Student: The target is a DUF2283 domain-containing protein: MLNSMAKRISYDMENDILAVHKGFSSDERFKSNIDAGDFVLDISTKERVRGIEVMNASKFFKEFKIGREMLENIENADFNATIKPDSIIVSIVIKSRDLKEEMPVKIAVPLAVC

The starting nanobody, numbered sequentially, is: QVQLVESGGGLVQPGGSLRLSCAASGFTFSINRMTWVRQAPGKGPEWIATITLISLPWYADSTKGRFTISRDNAKNTLYLQMTSLKPEDTALYYCARGNIGPANLHKIKYRGPGTQVTVSS

Predicted complex (target, then binder):
Amino acid sequence: MLNSMAKRISYDMENDILAVHKGFSSDERFKSNIDAGDFVLDISTKERVRGIEVMNASKFFKEFKIGREMLENIENADFNATIKPDSIIVSIVIKSRDLKEEMPVKIAVPLAVC
Amino acid sequence: QVQLVESGGGLVQPGGSLRLSCAASGFTFSINRMTWVRQAPGKGPEWIATITLISLPWYADSTKGRFTISRDNAKNTLYLQMTSLKPEDTALYYCARGNIGPANLHKIKYRGPGTQVTVSS
């Protein structure tokens, strides 16, 4: 347990950016990222989504009743991602002391056609 | 205009240390990922380390535990602390702005001219 992949969660209040990273397992590393407007996704050498950054986070999460104070007091966050041919679907769960229940938020990140 | 200017390179003996700096201007440094890349003579570029806007660092295996990337957003400056230097670390070291990792070095649009690091007896 002490050497398990360490999750990193940060809300940058000055720049309004939420970052969640699950870390990399011993058999995978950072490979690349996908930049999609207000979202950056970190992709591993095993083609897995291991991190997400959300710009303008308070504006984005406001529609899900997650205000700036809740973001400033995050206790935990996690996400799961599903890679589809034309998009990546990310489901983010935020836990804060001010929330009685977890509130999942889904993001569809379109993949550029090039 | 985006500018990146590296400094701190030089000649050092094996086992030595150097601290590289990259001074940034012309863009909002605090919201950009930053990357160190090196290139030895006659070789392709090698990704060394990336630091996110939340100061989460990732490193290449070749510098395993010897190099530390850091940033000071108040000074618009990126750093690379190098220790236990080896002759194979000899290269031109440069910083790059943007969402850059080991698989997409060819997409670098904003980089500095680099600072030479030479490790020799």

Every structure and effect on binding here comes from computation, not from experiment.

In the first trial, the mutation is P102Y. The binder's P102, in CDR3, rests against target F30 and K31. Would tyrosine make the binder better?

Tutor: Probably not; it looks worse, so the starting design remains our reference. The variant has no reliable predicted placement, leaving no new contacts to inspect. Proline's compact, rigid ring may hold the loop in a shape that suits this patch.

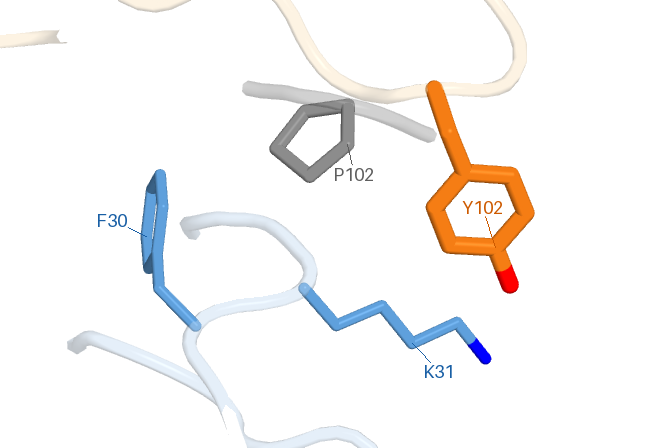
P102Y is overlaid on the earlier pose, with the old side chain gray, the new one orange, and target F30 and K31 blue. In every panel, a dashed line is a polar contact in that particular model; the description keeps to bonds found in a majority of the models.

Student: W58 in the binder's CDR2 lies against target H21, F24, F30 and D42. Does W58Y disrupt association?

Tutor: No, predicted association is greatly promoted, and this becomes the reference. Tyrosine still meets target F24, F30 and D42, adds M5, and hydrogen-bonds to H21 and D42. Its ring and hydroxyl seem to suit a site that is part aromatic, part polar. Elsewhere, binder S30 gains a hydrogen bond to target N15.

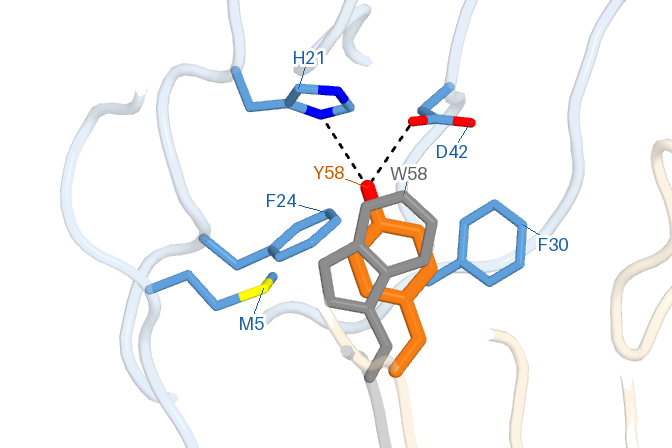
W58Y is shown among target M5, H21, F24, F30 and D42.

Student: S30Y replaces that CDR1 serine bonded to target N15. Is the variant a weaker or stronger partner?

Tutor: Weaker, the prediction suggests. Tyrosine leans on target N15 without the hydrogen bond, and binder I31 loses its packing there. A small polar group probably fits better than a ring.

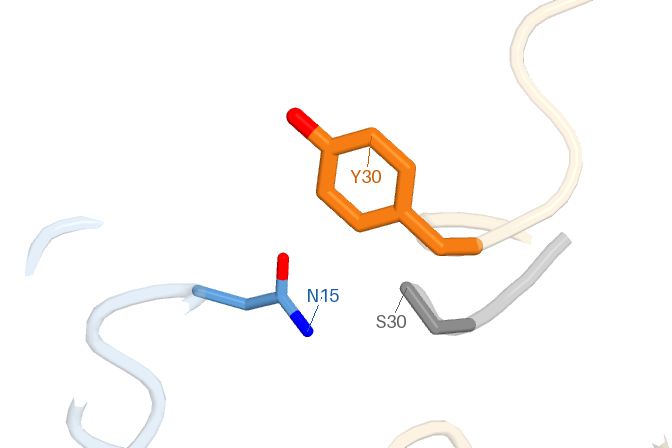
S30Y is shown beside target N15.

Student: The binder's P57, in CDR2, only grazes target M5. Does the P57W variant bind less well than the reference?

Tutor: Yes, it is predicted to bind less well. Tryptophan finds no lasting contact, and the bond between binder S30 and target N15 disappears. Losing proline may loosen the loop with nothing gained in return.

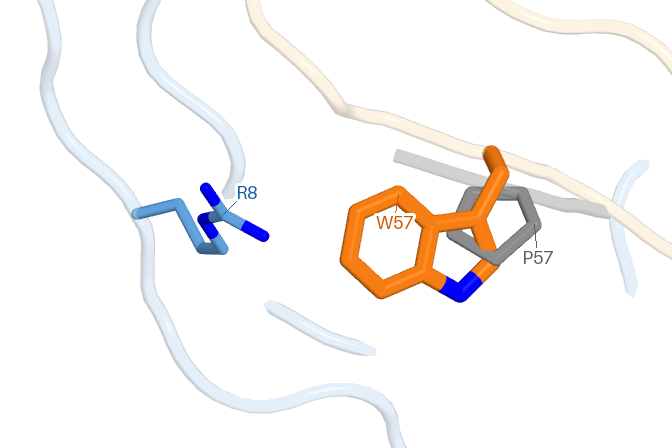
P57W is shown with target R8.

Student: I54 in the binder's CDR2 contacts target R8, A19 and H21, with a backbone hydrogen bond to R8. What would you expect from I54T?

Tutor: Expect stronger binding, probably; this is the new reference. Threonine keeps the backbone bond to target R8, sits against I17 and A19, and adds both side-chain and backbone hydrogen bonds to E53. It is branched like isoleucine, but its hydroxyl likely makes better use of the nearby acid.

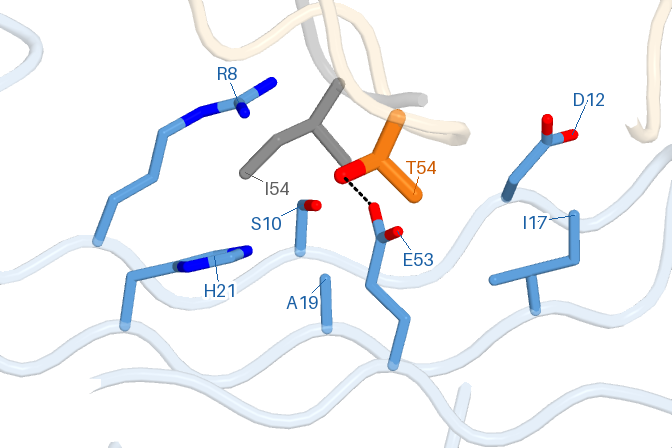
I54T is shown among target residues including R8, I17, A19, H21 and E53.

Student: The binder's R33, in CDR1, forms salt bridges with target D42 and E53, while its Y59, in CDR2, just brushes target M1. Would R33G with Y59W make the binder better?

Tutor: Probably not; it looks far worse, with no dependable model of the complex. Removing the positive charge between two acids is the likelier cause, though this trial cannot separate the mutations.

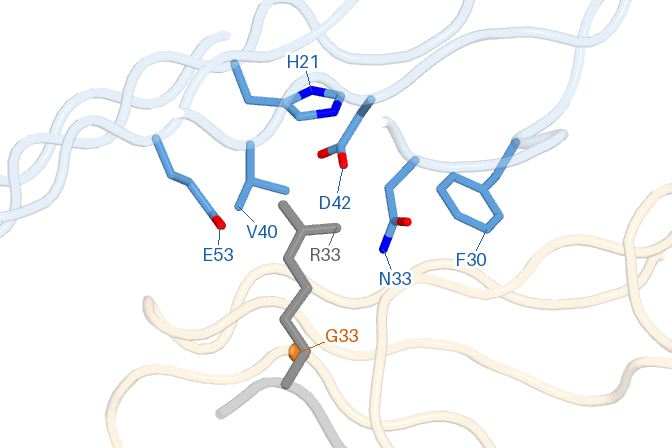
R33G is shown with target residues including V40, D42 and E53.

Student: In CDR3, binder G101 skims target F30, K31 and N33, and binder P102 rests on the first two. Does G101S with P102K disrupt association?

Tutor: Yes, modelled association is severely disrupted, and the binder's position becomes uncertain. Glycine permits unusual backbone angles and proline restricts them, so replacing both may reshape the turn. Either mutation could be responsible.

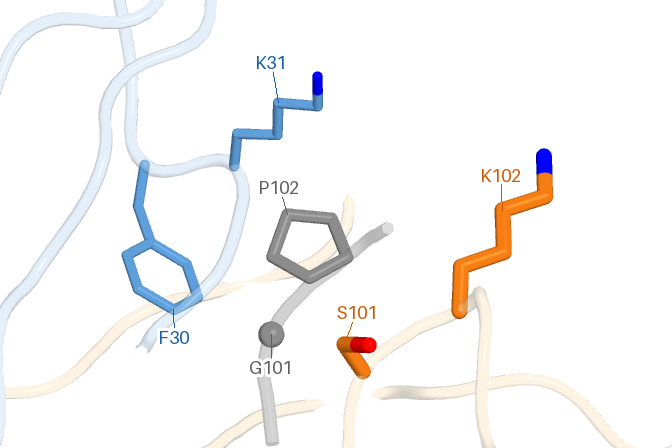
G101S and P102K are shown near target F30 and K31.

Student: Also in CDR3, N99 contacts target N33, D35 and V40, hydrogen-bonding to D35. Binder N104 hardly reaches target S32 and N33. Is the variant with N99R and N104T a weaker or stronger partner?

Tutor: Much weaker, it appears from the prediction, which offers no trustworthy arrangement. Arginine might seem a match for target D35, but it may be too long for the space. An effect of N104T cannot be excluded.

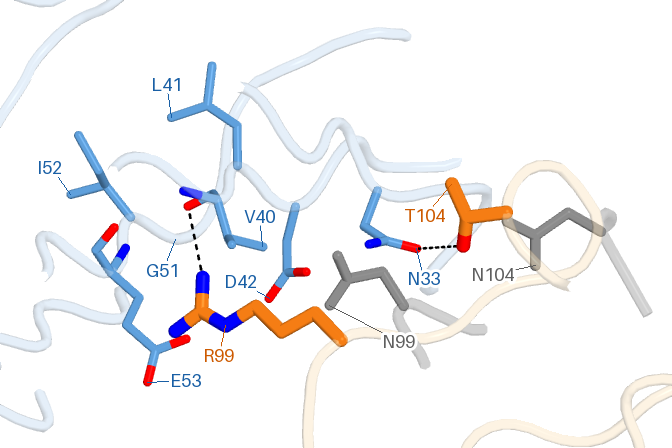
N99R and N104T are shown with target residues including N33, V40, D42 and E53.

Student: N99Y alone replaces the same asparagine bonded to target D35. Does this variant bind less well than the reference?

Tutor: Yes, far less well by computation, again without a reliable placement. This time the loss belongs to binder position 99 alone. Both trials fit a need for a compact polar side chain there.

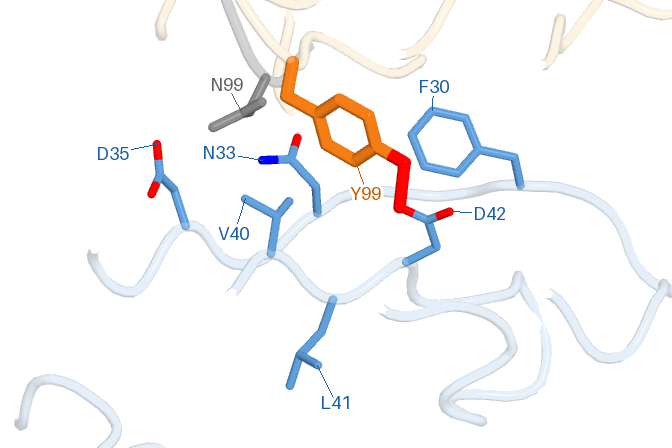
N99Y is shown with target residues including N33, D35 and V40.

Student: Binder L56, in CDR2, lies against target R8 and H21, and binder P102 against target F30 and K31. What would you expect from L56S together with P102Y?

Tutor: Expect much weaker binding, likely. No convincing complex emerges. P102Y is already unfavorable alone in the starting design, and shrinking the leucine may remove more packing, but its share is unknown.

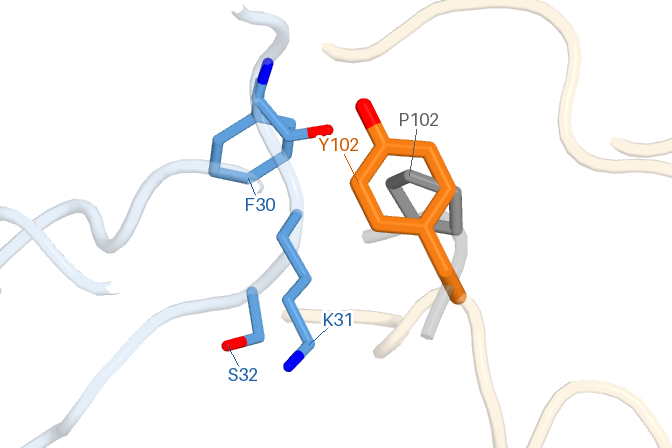
P102Y is overlaid on the earlier pose beside target F30, K31 and S32.

Student: R33F puts an aromatic ring in place of the arginine that pairs with target D42 and E53. Would that make the binder better?

Tutor: Probably not; it looks far worse, and the variant cannot be placed with confidence. Phenylalanine supplies bulk but no charge, presumably leaving both acids without their partner.

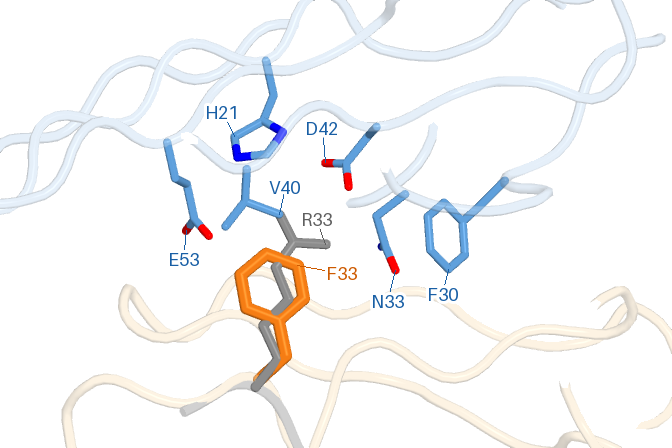
R33F is overlaid on the earlier pose near target residues including F30, D42 and E53.

Student: Does R33L, replacing the same salt-bridging arginine with an aliphatic side chain, disrupt association?

Tutor: Yes, predicted association is badly disrupted, with no clear binding geometry. Leucine is smaller than phenylalanine and also does poorly, which points toward the missing charge more than an awkward ring.

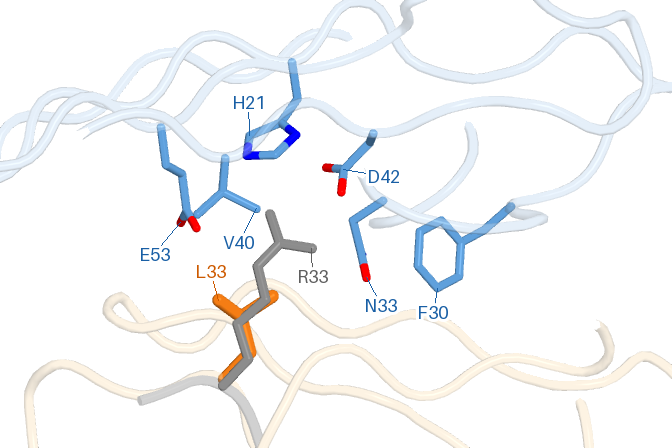
R33L is overlaid on the earlier pose near target residues including V40, D42 and E53.

Student: P102S puts a small residue where the binder's proline meets target F30 and K31. Is this variant a weaker or stronger partner?

Tutor: Far weaker, it appears in the modelling, and its contacts cannot be assigned. Since serine and tyrosine both lose, excess size is not a sufficient explanation. Proline's particular shape and backbone constraint probably matter.

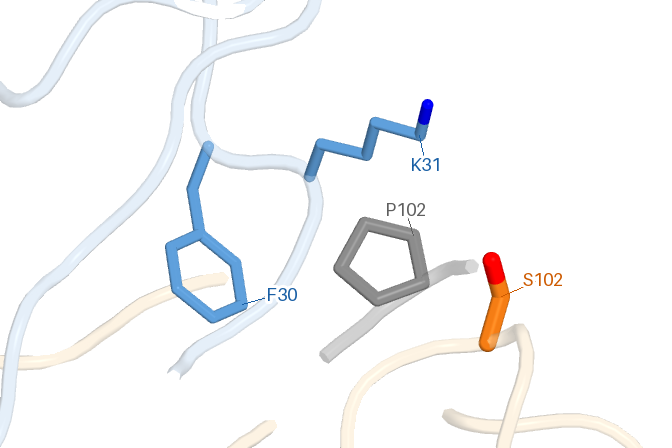
P102S is shown beside target F30 and K31.

Student: The binder's L53, in CDR2, nestles against target I17, E53 and M55, with a backbone hydrogen bond to E53. Does the L53Y variant bind less well than the reference?

Tutor: Yes, it is predicted to bind far less well. Tyrosine still touches target I17 and E53 but loses M55 and the backbone bond. Binder T54 and I100 also lose backbone bonds, to target E53 and N33 respectively. The broad, rigid ring may push the binder out of alignment.

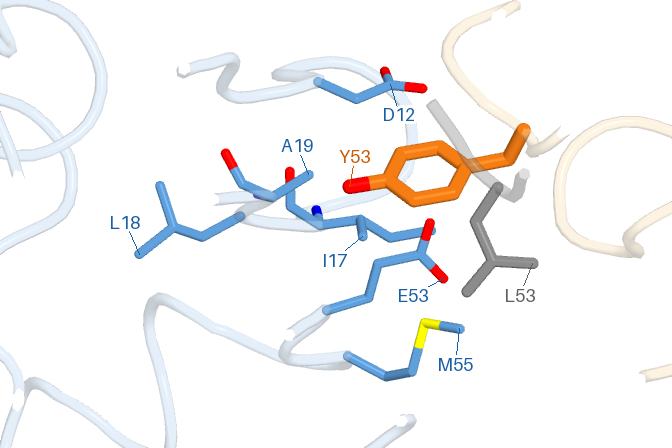
L53Y is shown with target residues including I17, E53 and M55.

Student: What would you expect if L56Y replaced the binder's leucine lying against target R8 and H21?

Tutor: Expect stronger binding, probably, and the variant becomes the reference. Tyrosine retains both contacts, reaches target M5 and hydrogen-bonds to the backbone of target A6. Binder S55 also gains a backbone bond to target R8. The longer side chain seems to bring the target's N-terminal loop within reach.

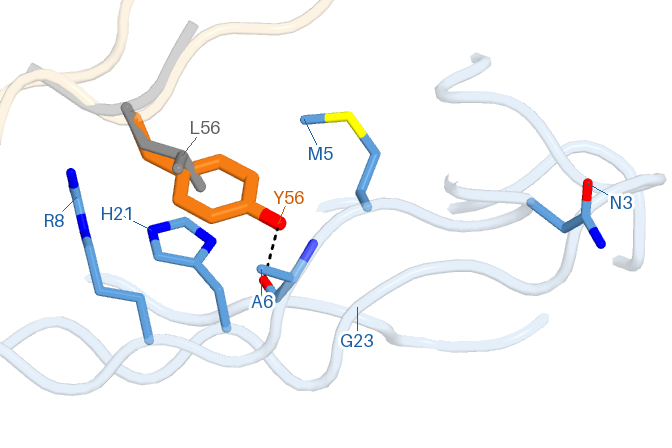
L56Y is shown among target residues including M5, A6, R8 and H21.

Student: Binder S30 still hydrogen-bonds to target N15 in this reference. Would S30W make the binder better?

Tutor: Probably not; it looks far worse, and no credible placement results. As with tyrosine, a large ring probably cannot reproduce serine's short polar contact.

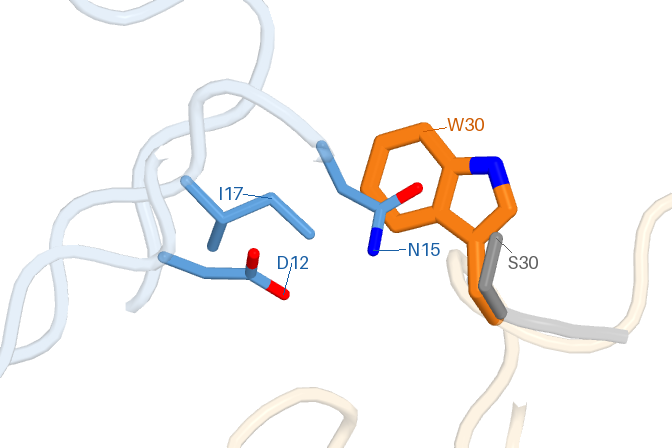
S30W is overlaid on the earlier pose near target D12, N15 and I17.

Student: Binder R33 now touches target V40 as well as bridging D42 and E53. Does R33Y disrupt association?

Tutor: Yes, computed association is heavily disrupted, leaving the complex poorly defined. A hydroxyl can donate a hydrogen bond, but apparently cannot stand in for a charged group spanning two acids. That fits every replacement tried here.

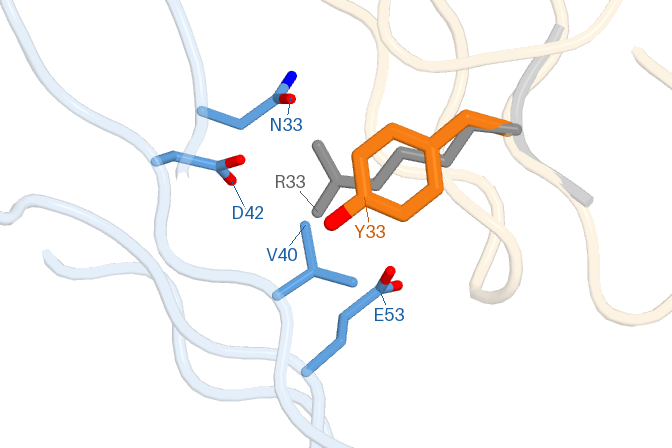
R33Y is overlaid on the earlier pose beside target N33, V40, D42 and E53.

Student: Binder I31, in CDR1, makes only glancing contact with target N15 and I17. Binder L53 meets target I17, E53 and M55, with its backbone bond to E53. Is the variant with I31L and L53R a weaker or stronger partner?

Tutor: Stronger, it appears from the prediction, so both mutations enter the reference. L31 settles against target N15. R53 preserves the old leucine's contacts and adds a salt bridge to target E53, although binder T52 loses its hydrogen bond to that acid. Unlike tyrosine, arginine may be flexible enough to keep the packing while delivering a charge. Neither mutation is tried alone, so the gain belongs to the pair.

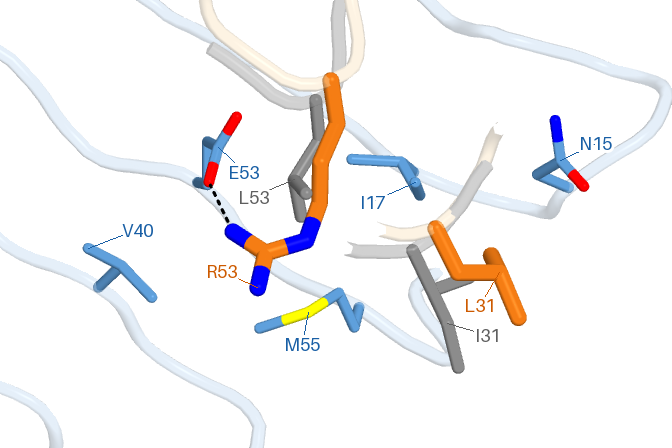
I31L and L53R are shown with target N15, I17, V40, E53 and M55.

Student: Which design ranks best overall?

Tutor: The one carrying I31L, L53R, I54T, L56Y and W58Y. It is predicted to bind far better than the start, with a confidently modelled interface: QVQLVESGGGLVQPGGSLRLSCAASGFTFSLNRMTWVRQAPGKGPEWIATITRTSYPYYADSTKGRFTISRDNAKNTLYLQMTSLKPEDTALYYCARGNIGPANLHKIKYRGPGTQVTVSS

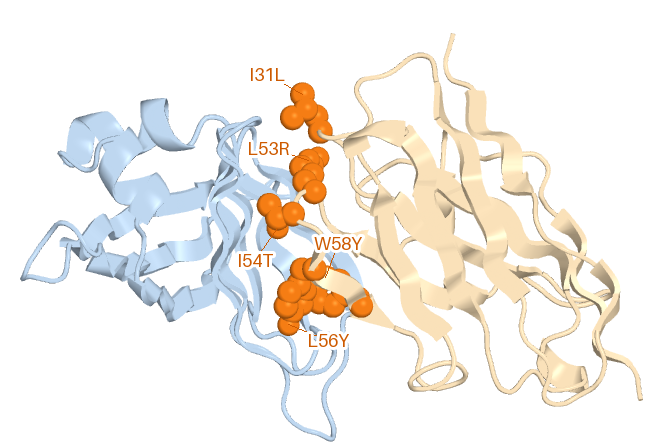
The final complex has the target in pale blue and the binder in pale orange, with side chains that differ from the start as orange spheres.

Student: What does this target want from a binder?

Tutor: The predictions favor arginine at binder position 33, bridging target D42 and E53, and a CDR2 that combines packing with polar bonds. That means tyrosine at 58 for target H21 and D42, tyrosine at 56 for the target's N-terminal backbone, and threonine at 54 beside target I17 and A19. Arginine at binder 53 with leucine at 31 is favored as a pair.

They also favor keeping binder S30 and N99 small and polar, facing target N15 and D35 respectively, and keeping P102 against target F30 and K31. Binder W47, D61 and A103 contact target F30, R29 and K31 in turn, though no trial varies them.

They disfavor uncharged replacements at binder 33, aromatic rings at 30, 53 or 99, tryptophan at 57, and giving up the proline at 102. Tyrosine is favored only where its ring can pack and its hydroxyl finds a partner.